# Mutations in a minibinder against an archaeal SUI1 homolog

The target was the archaeal protein translation factor SUI1 homolog: MEICPKCGLPQQACVCEQIVKSSQKIKVTTDKKRYGKIVTVVTGFESGIDIKKISKALKNELACGGTFKENMIELQGDHRKKIKELLVKLGFDEESISE

The starting minibinder was: GYYSFEDYYDYFYYLLRYGDPEEALEEAKSIAREVASLEFDEDDDDEDDARFFRRLTRKVEESGSVRALSENEMDNYAWLAGRFAAKLRRRRG

Here is the predicted structure of the unmutated complex.
């Protein structure tokens, strides 16, 4: 039986990751680029979030290119209609996500 | 001076949509070949973008035309081609 090193509970009872995700203040915005193209910008990730894992999941689900930095993910295209649903699927609290 | 990502993106945006289809195909194949030789750090999400770029390139190669790409795929392909062209030029400097 594996024990979470942060909280001391068995891994199957551990909620450390969920607590971190529910405390985030995620903001979704858009930015206008050349030729009328749109990029979707997701910011507000704090330490404790594996932003590379989140970026990979979003890019895969949205079939788009994109980049990430310390606390930001930028995705090619206008994904505002789907992005909140995907973030909730990834464990983020819907009420912690604003536009 | 130097060509920026935006310069390469503009080039591929117009080449893929309005250029000679054979030239567009050859440019896409040339960039894809160079990208295949790149090494990516574990912290770099370029590996995911390179895989996506290669998948789109294969779709073009199998059909024989860049016009096989949907509009969304074309937008991403131009962006990816521009990004990697800029990255490859910096490595050669």

Every structure and binding outcome described here was computed rather than measured.

1. Asp45Val + Trp79Ser was made on the starting design, the first incumbent. In the binder's third helix, Asp45 had hydrogen-bonded to the target's Lys59 and Phe68; in the fourth, Trp79 had covered the target's Gly65, Gly66, Thr67 and Gln76. Set against the incumbent, this candidate was predicted to be a much weaker binder, and it could not be placed reliably. Losing a large ring over the glycines probably hurt, although either mutation could have been responsible.

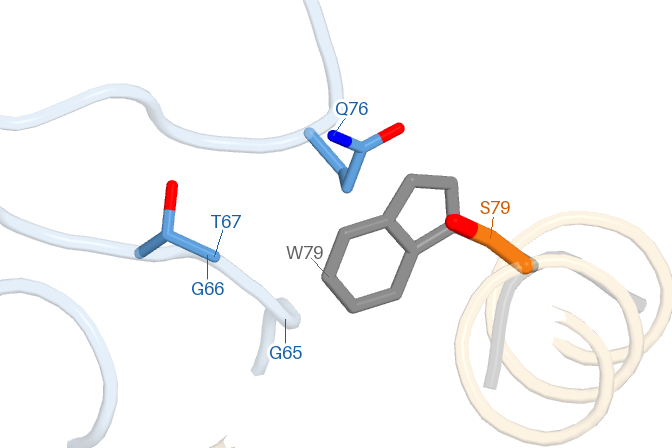
Trp79Ser laid onto the earlier pose by the target's Gly65, Gly66, Thr67 and Gln76, with the old side chain gray, the new one orange and target residues blue. Only one of the repeated predictions is pictured each time, with dashes for its possible hydrogen bonds; a bond that most other predictions lack is treated as absent in the text.

2. Asp75Ser removed a fourth-helix carboxylate that had formed a salt bridge with the target's Lys37. The takeaway was that predicted binding improved. Ser75 only grazed the target's Gln76, but the binder's first helix shifted its contacts: Asp10 took over the bridge to Lys37, and Tyr9 left the target's Tyr35 to meet Lys37 and hydrogen-bond to Gln76. The lysine seemed better served by this arrangement. The candidate became the incumbent.

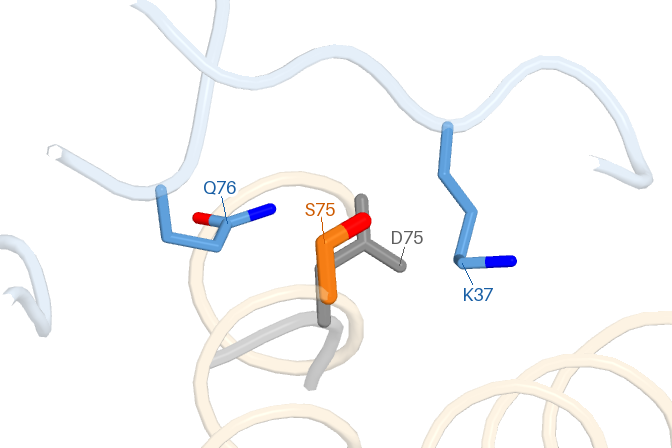
Asp75Ser with the target's Lys37 and Gln76.

3. Glu6Gln neutralized a first-helix residue in light contact with the target's Lys33. Following this mutation, modelled binding was reduced. Gln6 merely brushed the target's Lys37. Charge attraction reaches beyond direct contact, so the glutamate may have been useful beside this basic stretch of the target.

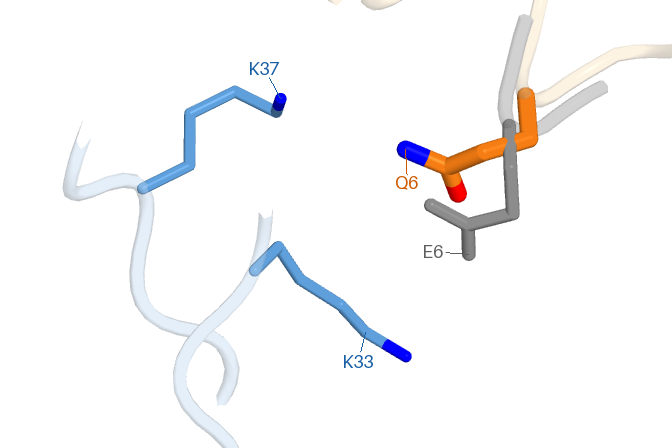
Glu6Gln with the target's Lys33 and Lys37.

4. Tyr9Trp + Asn76Ile changed two binder residues that had hydrogen-bonded to the target's Gln76. Tyr9 had also leaned on the target's Lys37, while Asn76, in the fourth helix, had touched Cys64 and bonded to the Gly65 backbone. Binding was predicted to be far weaker, and no dependable complex emerged. Tryptophan lacks the hydroxyl and isoleucine has no polar group, so lost hydrogen bonds were a plausible cause at either site.

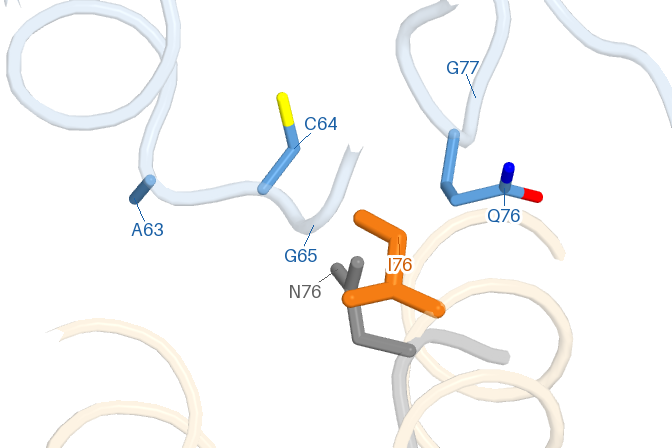
Asn76Ile with the target's Cys64, Gly65 and Gln76.

5. Glu6Pro + Tyr9Phe replaced the binder's acid near the target's Lys33 and removed the hydroxyl from the ring that bonded to the target's Gln76. The prediction flagged a large affinity loss and left the binder's position uncertain. Proline might have disturbed the first helix, and phenylalanine could not supply the hydrogen bond, but their effects were not separated.

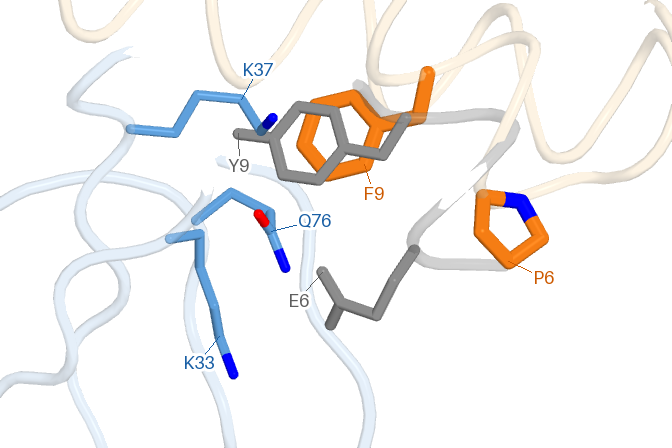
Glu6Pro + Tyr9Phe with the target's Lys33, Lys37 and Gln76.

6. Asp45Glu + Asn72Leu lengthened the binder's Asp45, then paired with the target's Lys59 and resting against Phe68, and replaced a fourth-helix amide that skimmed the target's Gln76. This variant was a weaker predicted binder than the incumbent. Glu45 kept only faint contact with its two partners, and Leu72 hardly reached the target's Gln76 and Gly77. The longer acid may have fitted the salt bridge poorly, though the leucine could also have contributed.

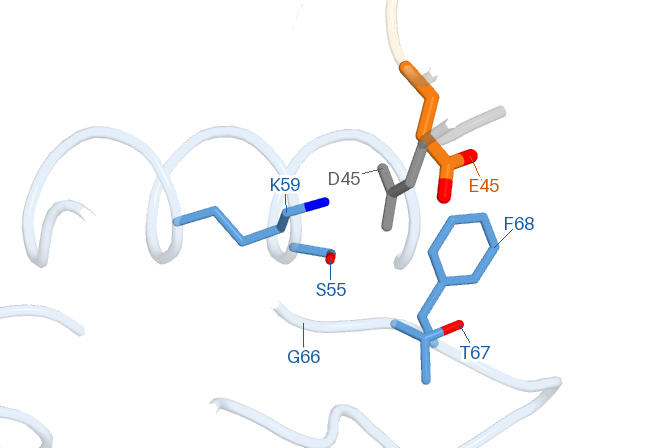
Asp45Glu with the target's Lys59 and Phe68.

7. Glu6Asp + Tyr18Lys shortened the binder's acid near the target's Lys33 and replaced a first-helix tyrosine that had hydrogen-bonded to the backbone of the target's Tyr35. Here predicted binding deteriorated sharply, with no trustworthy placement. A lysine facing a lysine- and arginine-rich surface was a likely liability, but the shorter acid was not tested alone.

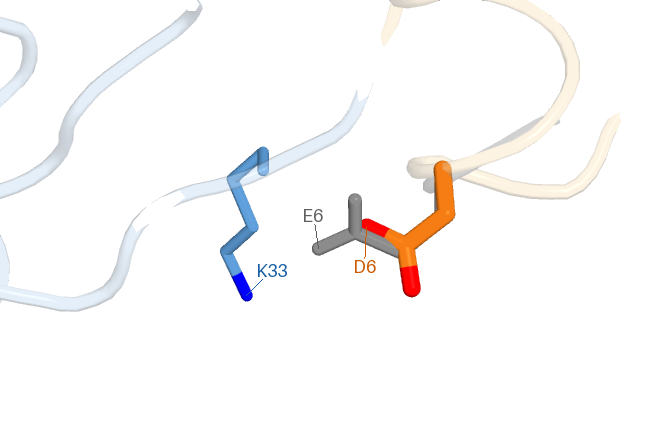
Glu6Asp laid onto the earlier pose, with the target's Lys33.

8. Asp10Tyr replaced the binder residue that had formed salt bridges with the target's Arg34 and Lys37 and lain against its Tyr35. Following the mutation, computed binding was greatly reduced, and the complex could not be modelled with confidence. A bulky neutral ring presumably could not stand in for a compact carboxylate serving two positive charges.

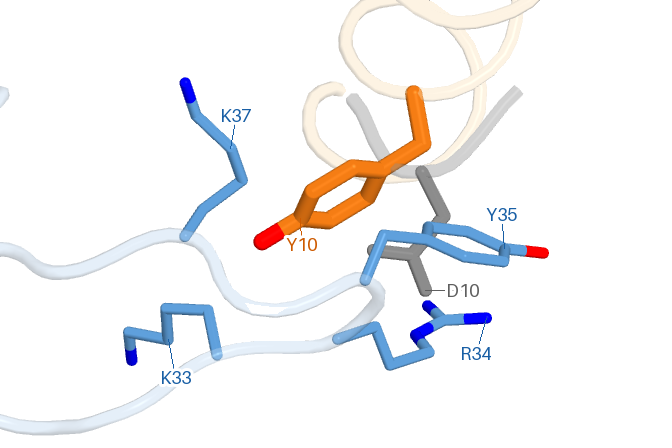
Asp10Tyr with the target's Arg34, Tyr35 and Lys37.

9. Tyr14Ser removed a first-helix ring that had rested against the target's Tyr35. Predicted binding afterwards was weaker. Ser14 still touched Tyr35, and the binder's Ser75 gained a hydrogen bond to the target's Gln76. The small side chain probably buried less of Tyr35 than the ring had.

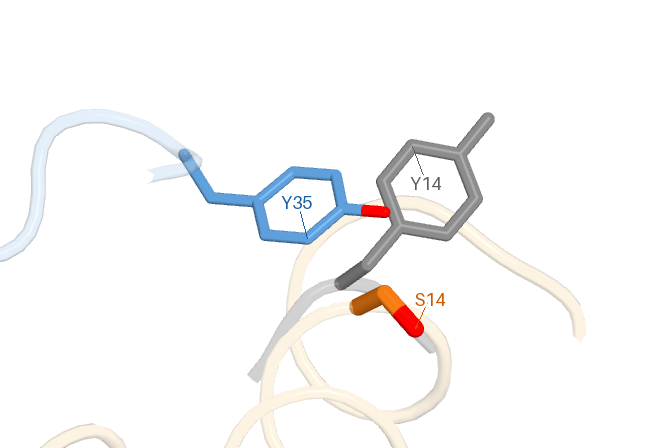
Tyr14Ser with the target's Tyr35.

10. Tyr13Gln + Arg83Tyr replaced a first-helix ring lying against the target's Tyr35 and Lys37, along with a fourth-helix arginine that scarcely met the target's Thr67. The calculation flagged a steep affinity loss and gave no convincing binding geometry. Tyr13 had made the more substantial contacts, so its loss was the likelier cause, although the pair left this open.

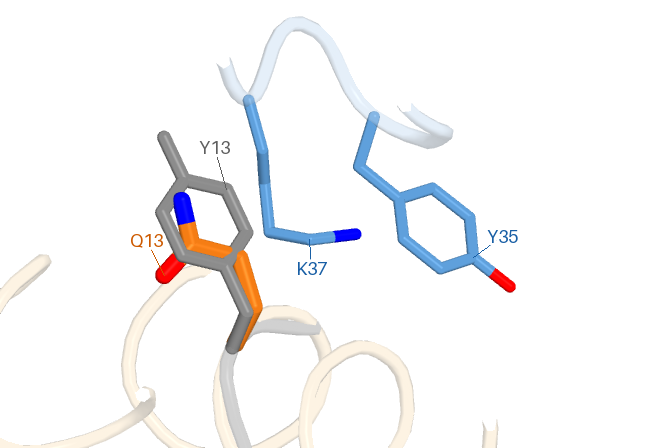
Tyr13Gln laid onto the earlier pose, with the target's Tyr35 and Lys37.

11. Ser75Asp + Arg89Leu restored the binder's original aspartate where serine had grazed the target's Gln76, and changed a fourth-helix arginine that had no consistent target contact. Against the incumbent, the variant was expected to bind more weakly. Asp75 did not recover its bridge to the target's Lys37, Leu89 stayed out of contact, and the binder's Tyr18 lost its bond to the target's Tyr35 backbone. This agreed with candidate 2 in disfavoring aspartate here, though Leu89 may have played a part.

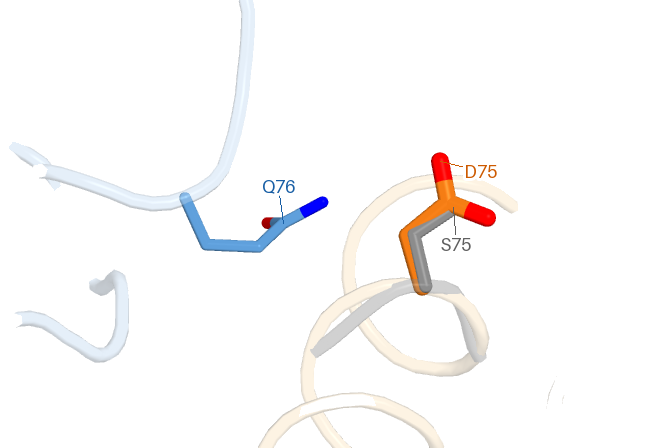
Ser75Asp with the target's Gln76.

12. Phe52Leu + Ser75Met exchanged a third-helix ring seated on the target's Ala63 and Cys64 for a smaller hydrophobe, and lengthened the binder's serine near the target's Gln76. The upshot was a large improvement in predicted binding. Leu52 kept both contacts, while Met75 reached the target's Lys37, Ile38 and Gly77. The binder's Asn72 now met Gly77 and bonded to the target's Asp78 backbone, although Asp45 lost its salt bridge. The flexible methionine probably filled space that serine had left empty, but neither mutation was tested alone. Both were carried forward in the new incumbent.

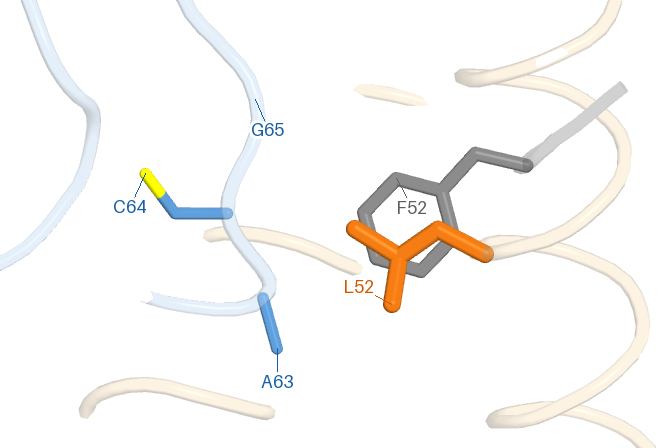
Phe52Leu with the target's Ala63, Cys64 and Gly65.

13. Trp79Phe shrank the binder's ring over the target's Gly65, Gly66, Thr67 and Gln76. Following this mutation, modelled binding was much reduced. Phe79 touched the same residues, but the binder's Asn72 lost its hold on the target's Gly77 and Asp78, and Met75 left the target's Ile38. Glycines expose flat backbone that suits a broad indole, and the smaller ring may have let the fourth helix settle differently.

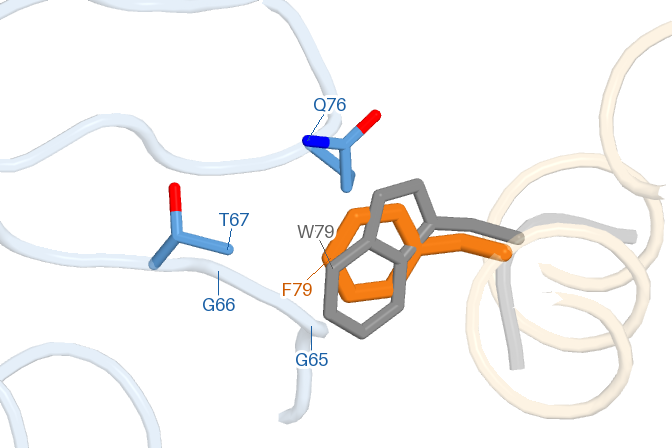
Trp79Phe with the target's Gly65, Gly66, Thr67 and Gln76.

14. Asn72Lys put a long, positive side chain where the binder's asparagine had touched the target's Gly77 and bonded to the Asp78 backbone. Binding was predicted to be far weaker. Lys72 bonded instead to the backbone of the target's Leu62, and the binder's Tyr18, Leu52 and Met75 each lost a contact, though Asp45 gained some. Lysine was apparently too long to reproduce the amide's close fit.

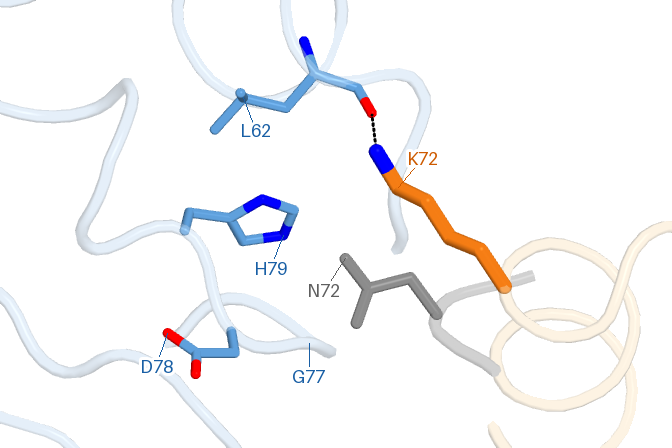
Asn72Lys with the target's Leu62, Gly77 and Asp78.

15. Asn76Thr replaced the binder's amide that had touched the target's Cys64 and Gln76 and bonded to the backbones of Gly65 and Gln76. The prediction flagged an affinity gain. Thr76 kept the Cys64 contact and the Gly65 bond, while the binder's Tyr9 and Asn72 gained contacts with the target's Gln76 and His79, respectively. Threonine may have allowed a closer approach while retaining the hydrogen-bonding ability that isoleucine lacked. This candidate became the incumbent.

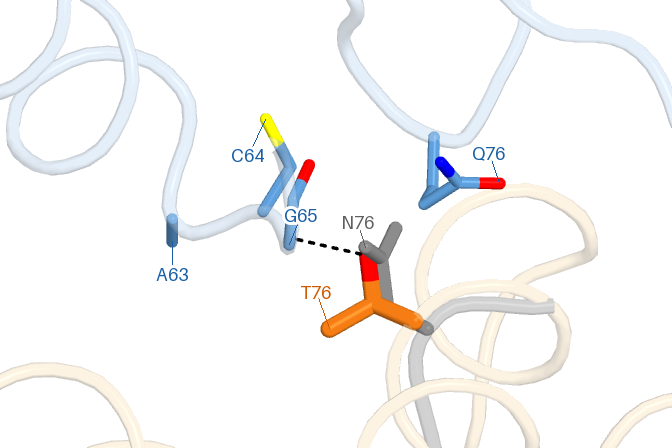
Asn76Thr with the target's Cys64, Gly65 and Gln76.

16. Asn72Leu substituted a similarly sized hydrophobe for the binder's amide, which had lain against the target's Gly77 and His79 and bonded to the Asp78 backbone. This variant was a weaker predicted binder than the incumbent. Leu72 retained only the His79 contact, and the binder's Thr76 lost its bond to the target's Gly65. The exposed loop backbone seemed to need a polar partner.

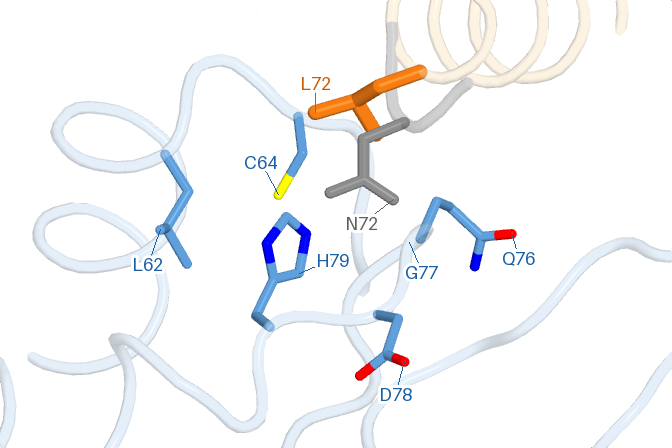
Asn72Leu with the target's Gly77, Asp78 and His79.

17. Glu71Asp shortened an acid in the binder's fourth helix that had no lasting contact with the target. Predicted binding held about steady. Asp71 also stayed clear of the interface and preserved the charge, which probably explained the indifference. The incumbent was retained.

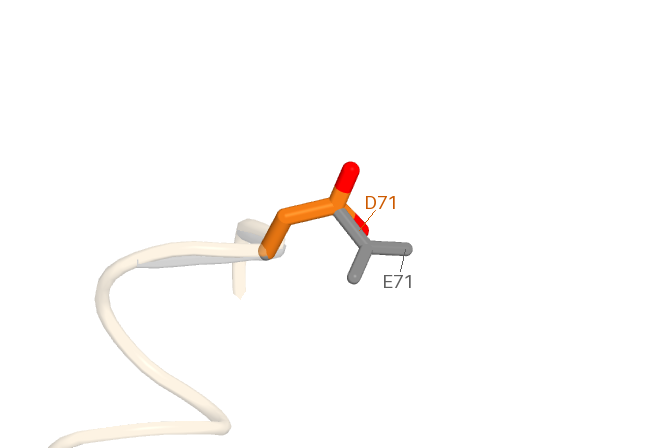
Glu71Asp, with no target residue close enough to be drawn.

18. Trp79Phe was tried again, now alongside Thr76, where the binder's tryptophan still spanned the target's Gly65, Gly66, Thr67 and Gln76. Following the mutation, computed binding was reduced. Phe79 no longer reached Thr67, and the binder's Asn72 lost contact with the target's His79. The penalty was milder than before, but again suggested that one six-membered ring covered too little.

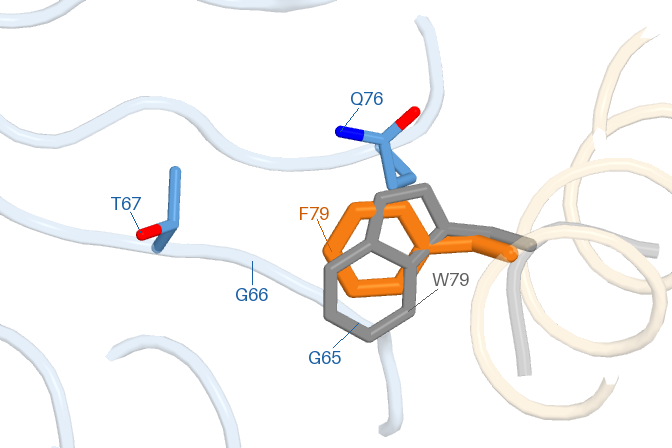
Trp79Phe with the target's Gly65, Gly66, Thr67 and Gln76.

The best design was candidate 15, which differed from the start by Phe52Leu + Asp75Met + Asn76Thr and was predicted to bind far better, with a confidently modelled interface.

Its sequence was: GYYSFEDYYDYFYYLLRYGDPEEALEEAKSIAREVASLEFDEDDDDEDDARLFRRLTRKVEESGSVRALSENEMMTYAWLAGRFAAKLRRRRG

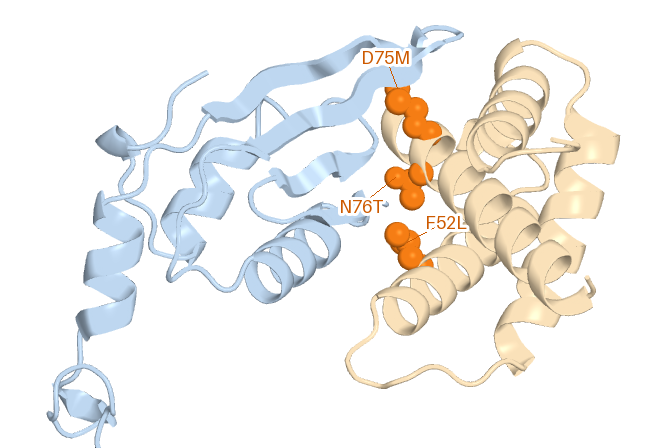
The final complex, with the target pale blue, the binder pale orange and the side chains that differ from the start as orange spheres.

The predictions favored a first helix that met the target's basic stretch, from Lys33 to Lys37, with acids at binder positions 6 and 10 and tyrosines around them. Tyr14 against the target's Tyr35 was supported directly, whereas Tyr9, Tyr13 and Tyr18 were changed only in pairs. In the third helix, Asp45, Asp48 and Asp49 paired with the target's Lys56 and Lys59, and Leu52 covered its Ala63 and Cys64.

In the fourth helix, the predictions favored tryptophan at 79 over the target's Gly65 and Gly66, and compact hydrogen-bonding residues, Asn72 and Thr76, against exposed target backbone. Methionine at 75, introduced together with Leu52, supplied a flexible hydrophobe reaching the target's Ile38. They argued against neutralizing the first-helix acids, shrinking the rings at 14 or 79, placing lysine or leucine at 72, and keeping aspartate at 75, even where it could form a salt bridge.